Target, a DUF596 domain-containing protein from Enterobacterales: MLTNEEYKEITGAAELQALDSLWAYSIPDNRSPENFSFSERKEVFFYLLEKLLQEGRIRLAKNGVFLEGKLKEQVEMLRSRFPKNEIEMNDGAWFFYDRCPGGAVWFLPGRPPEWT

Starting nanobody (VHH): EVQLVESGGGLVQPGGSLRLSCAASGSIFDDINMAWYRQAPGKGRELVAGIYVFDDTEYADSVKGRFTISRDNAKNTLYLQMNSLRPEDTAVYYCAFTKGYSLELEDMDYWGQGTLVTVSS

The target site comprised helical residues Glu50, Lys51, Leu53, Gln54, Glu55, Leu71, Lys72 and Val75, and loop residues Gly56, Gly69 and Lys70. The starting binder met it with Asp30 and Asp31 in CDR1, Tyr52 through Asp56 in CDR2, and Tyr101 in CDR3. Numbering runs sequentially along each chain and follows no antibody scheme.

All structures and effects on binding described here came from prediction, not from experiment. Each mutant was built on, and compared with, the current lead, initially the starting nanobody.

## Mutant 1

D30E+D31I+Y101F was expected to reduce affinity sharply, and no reliable complex emerged. Binder Asp30 and Asp31 had rested against target Lys70, with Asp31 also hydrogen bonding to the backbone of target Leu71. Isoleucine has no side-chain group for that bond, a plausible cost, though the longer acid at 30 and the missing hydroxyl at 101 may have contributed.

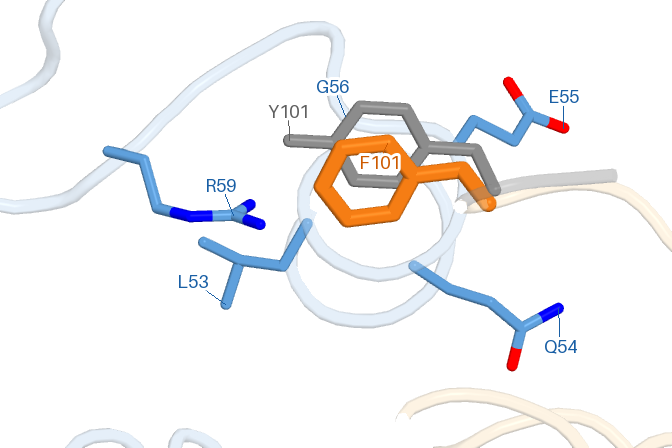
Y101F laid onto the lead's pose near target Gln54, Glu55 and Gly56, with the old side chain gray, the new one orange and target residues blue. Only one of the repeated predictions is pictured each time, with dashes for its possible hydrogen bonds; a bond that most other predictions lack is treated as absent in the text.

## Mutant 2

Predicted affinity was far lower for Y52H+V53P+Y101H, which could not be placed with confidence. Binder Tyr52 and Val53 had both leaned on target Gln54, and Tyr101 on target Glu55 and Gly56. Histidine offers a smaller, more polar ring, and proline may have distorted CDR2, but the three effects could not be separated.

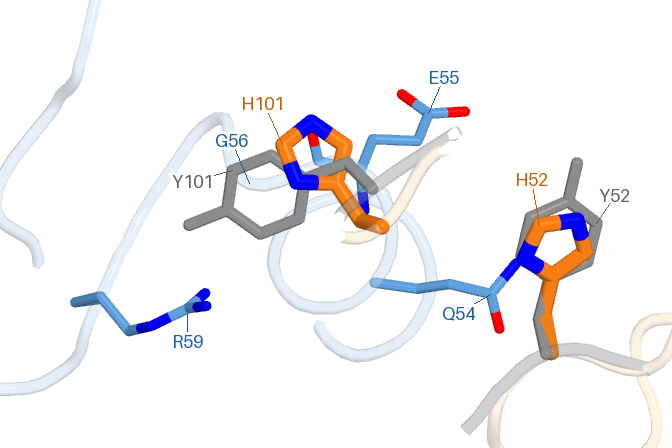
Y101H and Y52H laid onto the lead's pose, with target Gln54, Glu55, Gly56 and Arg59.

## Mutant 3

F54Y alone was expected to hurt badly, leaving the binding mode uncertain. Binder Phe54 had nestled among target Glu50, Leu53, Gln54, Leu71, Lys72 and Val75, its backbone hydrogen bonded to Gln54. Tyrosine adds only a hydroxyl, which suggested that this largely nonpolar pocket had no room or no partner for one.

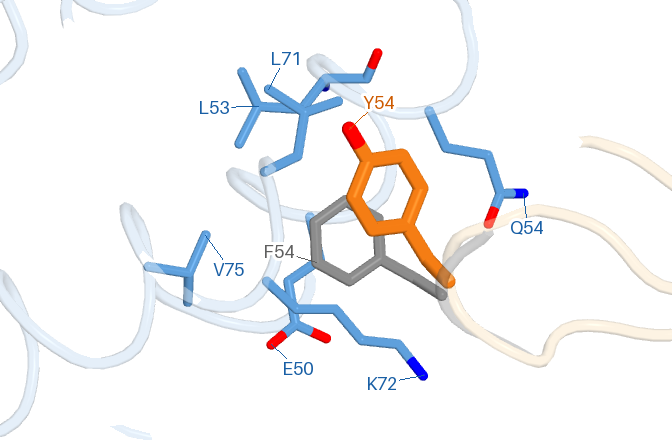
F54Y laid onto the lead's pose among target Glu50, Leu53, Gln54, Leu71, Lys72 and Val75.

## Mutant 4

With Y52R, predicted affinity was lower. Binder Tyr52 had lain against target Gln54, whereas arginine only grazed it. Binder Phe54 and Asp56 lost their hydrogen bonds to Gln54, and Asp56 lost its salt bridge to target Lys51. New contacts from binder Tyr101 to Lys51 and Gln54 did not make up for this. The ring at 52 probably helped hold the surrounding polar network together.

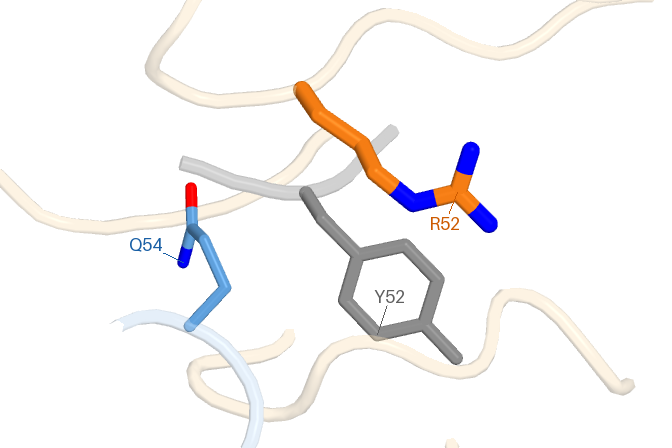
Y52R beside target Gln54.

## Mutant 5

D31I+F54K+Y101N was expected to reduce affinity greatly and gave no dependable pose. It removed the binder's Asp31 side-chain hydrogen bond and shortened residue 101. It also put a positive charge where binder Phe54 had met target leucines, a valine and Lys72, likely a poor setting for lysine, although no one change could be blamed.

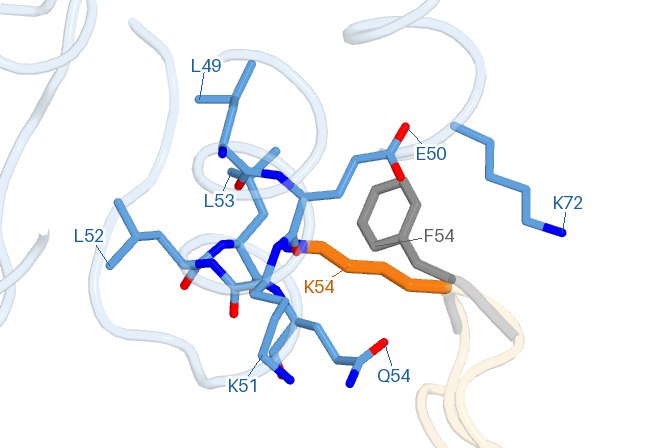
F54K laid onto the lead's pose near target Glu50, Leu53, Gln54 and Lys72.

## Mutant 6

Y52Q+V53H+F54Y was expected to hurt severely, and its position on the target was unresolved. All three original binder residues had touched target Gln54. Since F54Y had produced the same result alone, this mutant revealed little about glutamine at 52 or histidine at 53.

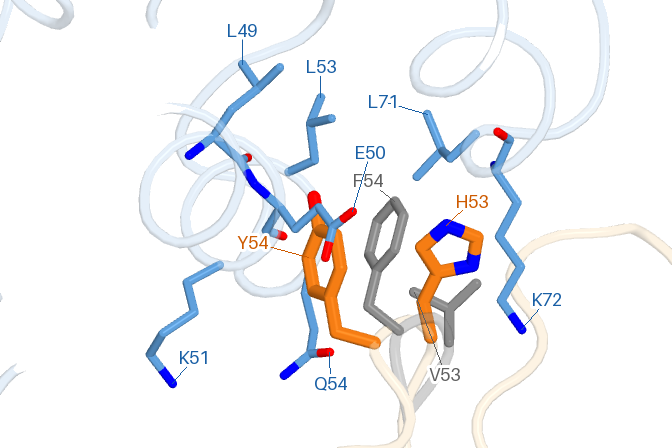
F54Y and V53H laid onto the lead's pose near target Glu50, Leu53, Gln54, Leu71 and Lys72.

## Mutant 7

Predicted affinity fell steeply with D55T, and the complex was no longer modelled with confidence. Binder Asp55 had formed a salt bridge with target Lys72, which neutral threonine cannot do. The binder's framework Arg71 also sat near that lysine, so the acid may have been offsetting repulsion between two positive charges.

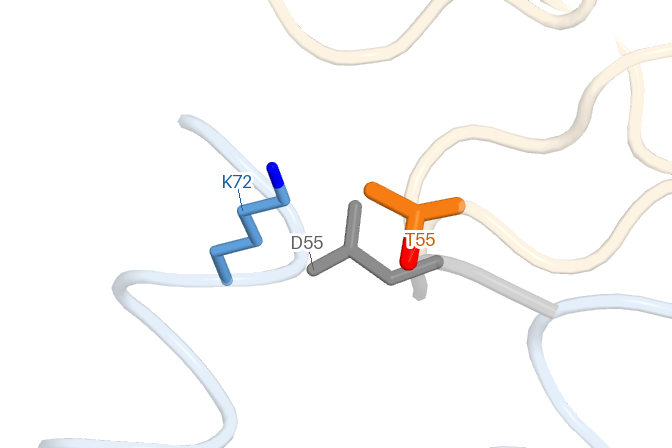
D55T beside target Lys72.

## Mutant 8

For F54L+D56Y+Y101D, predicted affinity was much lower, with no trustworthy pose. Leucine offered less surface than binder Phe54 to fill the pocket. Tyrosine at 56 gave up the salt bridge to target Lys51, and aspartate at 101 brought a like charge toward target Glu55. Any of these could have mattered.

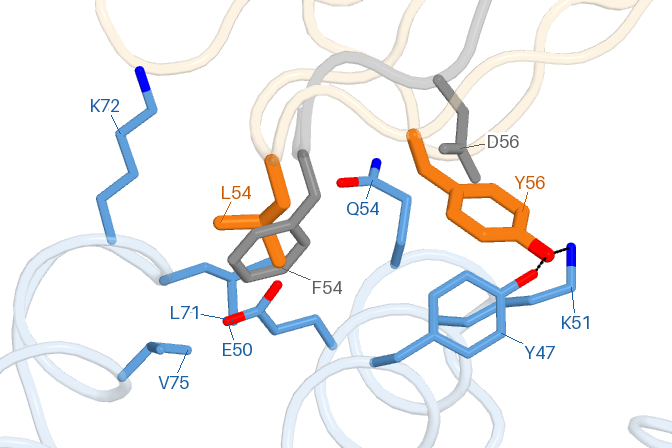
F54L and D56Y with target Glu50, Lys51, Gln54, Leu71, Lys72 and Val75.

## Mutant 9

D31Y by itself was expected to reduce affinity drastically, and no convincing complex formed in the model. Binder Asp31 had fitted against target Lys70 and Leu71, hydrogen bonding to the Leu71 backbone. A small acid apparently suited this spot beside a lysine better than a bulky ring, consistent with both mutants containing D31I.

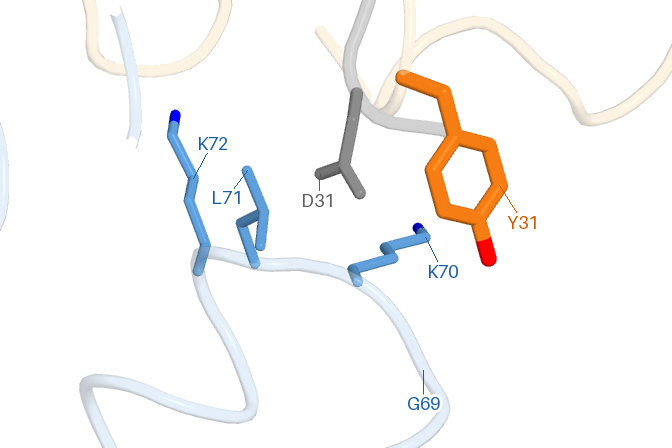
D31Y laid onto the lead's pose beside target Gly69, Lys70, Leu71 and Lys72.

## Mutant 10

Y52L+D56T+Y101N was expected to hurt. Binder Leu52 still touched target Gln54, and Asn101 kept contact with target Glu55 but not Gly56. Thr56 made no stable contact, forfeiting the salt bridge to target Lys51 and the hydrogen bond to Gln54. Binder Phe54 also lost its backbone bond to Gln54, while binder Asn33 gained a hydrogen bond to it. As with Y52R, a lower prediction accompanied loss of the Asp56 bonds, though their role was not isolated.

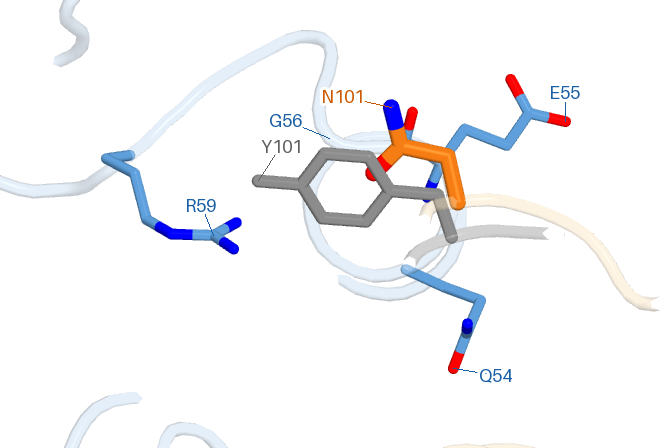
Y101N near target Gln54, Glu55, Gly56 and Arg59.

## Mutant 11

S102P was expected to enhance affinity, and this mutant became the current lead. Neither serine nor proline at binder position 102 made lasting contact with the target, and neighbouring Tyr101 lost its contact with target Gly56. The contacts therefore did not explain the gain. Proline restricts the backbone and may have steadied CDR3 in a useful shape.

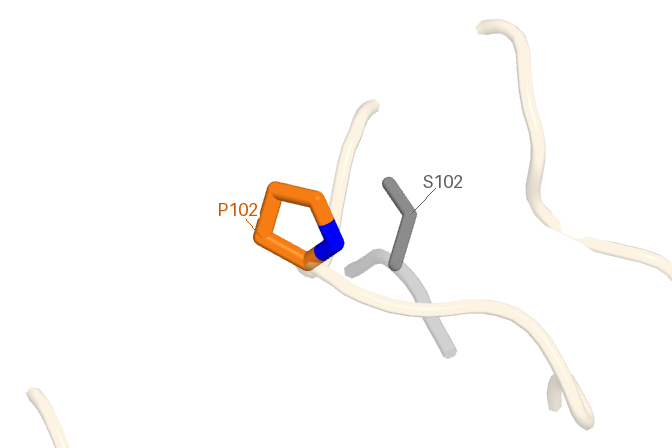
S102P, with no target residue close enough to be drawn.

## Mutant 12

Y101L left predicted affinity about the same and was not kept. In the current lead, binder Tyr101 lay against target Gln54 and Glu55, which leucine only brushed. Meanwhile, binder Asn33 gained a hydrogen bond to the backbone of target Gln54, and binder Gly100 a backbone-to-backbone bond with target Gly56. These may have compensated, and the ring at 101 appeared dispensable.

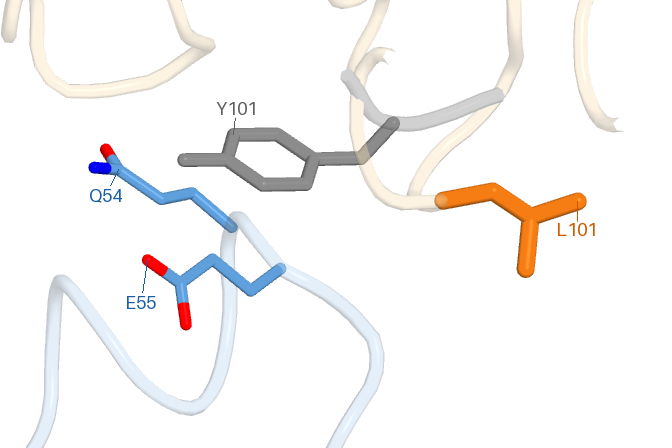
Y101L beside target Gln54 and Glu55.

## Mutant 13

Predicted affinity was far lower with Y52R+F54L+D55N, for which no credible pose was found. The binder lost the ring against target Gln54, the ring in the pocket and the charge paired with target Lys72. Y52R and a neutral residue at 55 had each been unfavorable alone, so leucine's share at 54 remained unknown.

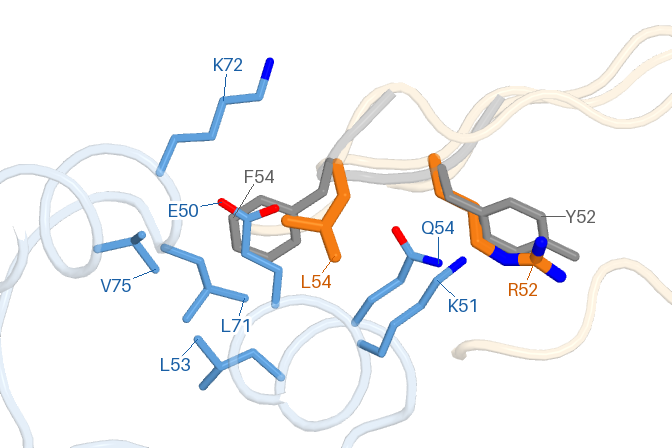
F54L and Y52R laid onto the lead's pose near target Glu50, Lys51, Leu53, Gln54, Leu71 and Lys72.

## Mutant 14

T98V+G100P+D107N was expected to help, and all three changes were carried forward. Binder Gly100 had made no consistent contact, but Pro100 pressed against target Gln54 and Leu71 and formed a backbone-to-backbone hydrogen bond with target Gly56. Binder Asn33 gained a bond to the Gln54 backbone, while Tyr101 eased away from target Glu55. Binder positions 98 and 107 had no stable target contact before or after. Proline's added surface and rigidity offered a likely explanation, but it was not tested alone.

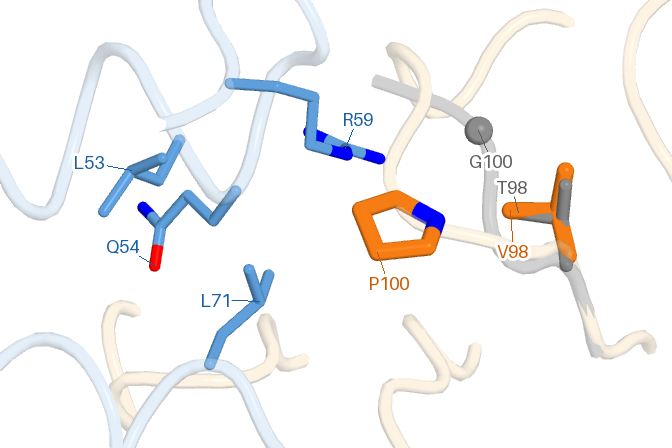
G100P and T98V, with the old binder laid onto the new pose, near target Leu53, Gln54, Arg59 and Leu71.

## Mutant 15

P100G+P102S+N107D was expected to reduce affinity substantially. These reversions left only T98V from the earlier gains. Binder position 100 lost its contacts with target Gln54, Gly56 and Leu71, and position 102 its faint touch on target Glu55. Binder Tyr101 settled back onto Glu55 and Gly56 without rescuing the result. This fitted the idea that the prolines organized CDR3, although Asn107 was removed with them.

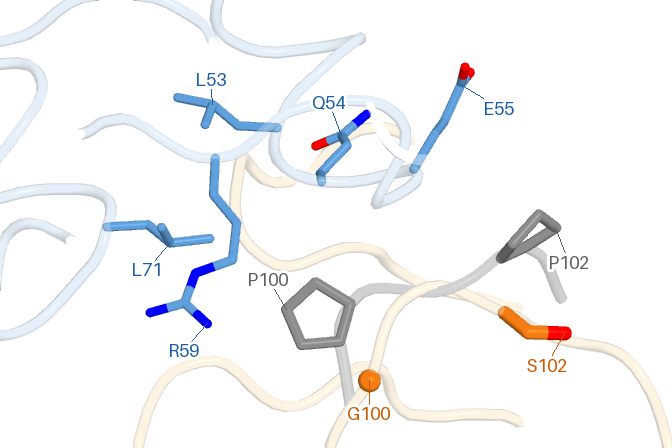
P100G and P102S near target Leu53, Gln54, Glu55, Arg59 and Leu71.

## Mutant 16

E58K made no appreciable difference to predicted affinity, so the current lead stood. Neither glutamate nor lysine at this CDR2 position of the binder held a contact with the target, which probably explained why reversing the charge mattered so little.

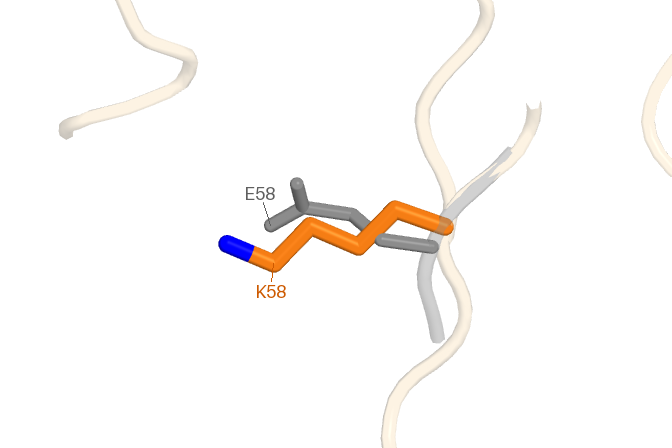
E58K, with no target residue near enough to be shown.

## Mutant 17

Predicted affinity was higher for V53I+E58K+Y101S, which became the current lead. Binder Val53 had only skimmed target Gln54 and Lys72, whereas the larger isoleucine sat against Gln54. Binder Ser101 traded tyrosine's light contacts for a backbone-to-backbone hydrogen bond with Gln54, while Pro100 lost its contacts with target Gln54, Gly56 and Leu71. Lys58 again made no stable contact and had been neutral alone, so the gain more likely came from position 53, position 101 or both.

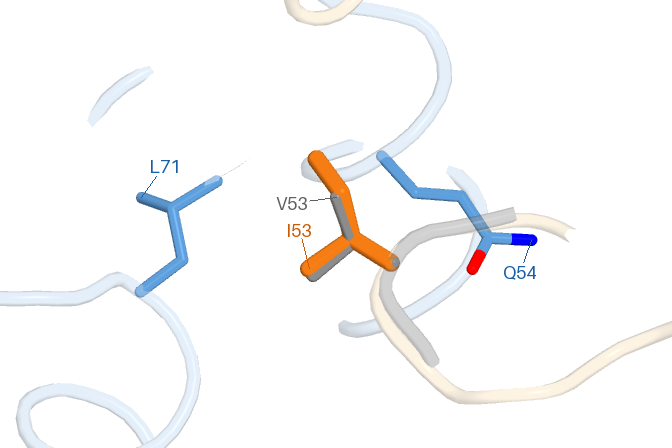
V53I beside target Gln54 and Leu71.

## What the predictions favored

The best design was mutant 17, carrying V53I+E58K+T98V+G100P+Y101S+S102P+D107N relative to the start. Its predicted affinity was far higher than the starting nanobody's, and its interface was modelled with confidence.

Final sequence: EVQLVESGGGLVQPGGSLRLSCAASGSIFDDINMAWYRQAPGKGRELVAGIYIFDDTKYADSVKGRFTISRDNAKNTLYLQMNSLRPEDTAVYYCAFVKPSPLELENMDYWGQGTLVTVSS

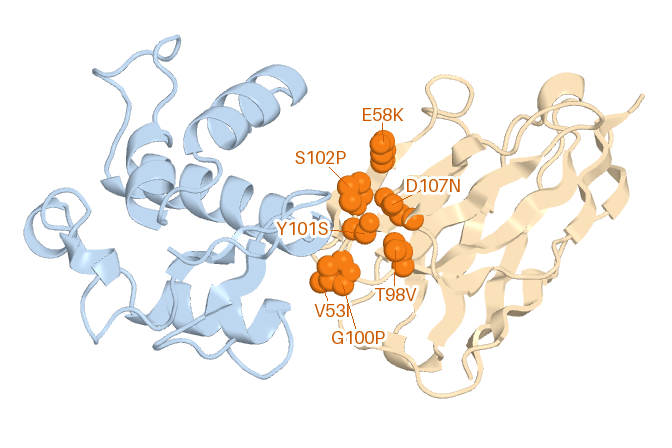
The whole final complex, with the target pale blue, the binder pale orange and side chains that differ from the start as orange spheres.

The predictions favored phenylalanine at binder position 54, in the pocket lined by target Leu53, Leu71 and Val75, with aspartates around it. Binder Asp31 engaged the backbone of target Leu71, Asp55 paired with target Lys72, and Asp56 with target Lys51. The evidence was clearest for 31, 54 and 55, where single changes each brought a large predicted loss.

Target Gln54 was the hub. In the best design it was flanked by binder Tyr52 and Ile53 and hydrogen bonded to binder Asn33, Asp56 and the backbones of Phe54 and Ser101. In CDR3, the predictions favored proline at 102 and, as part of combined changes, proline at 100 and a small residue at 101, suggesting that loop shape mattered more there than side-chain contact.

The changes to avoid, by these predictions, were a hydroxyl or charge in the phenylalanine pocket, bulky uncharged residues at 31, arginine at 52, loss of the acids facing the target's lysines, and a return to the more flexible CDR3.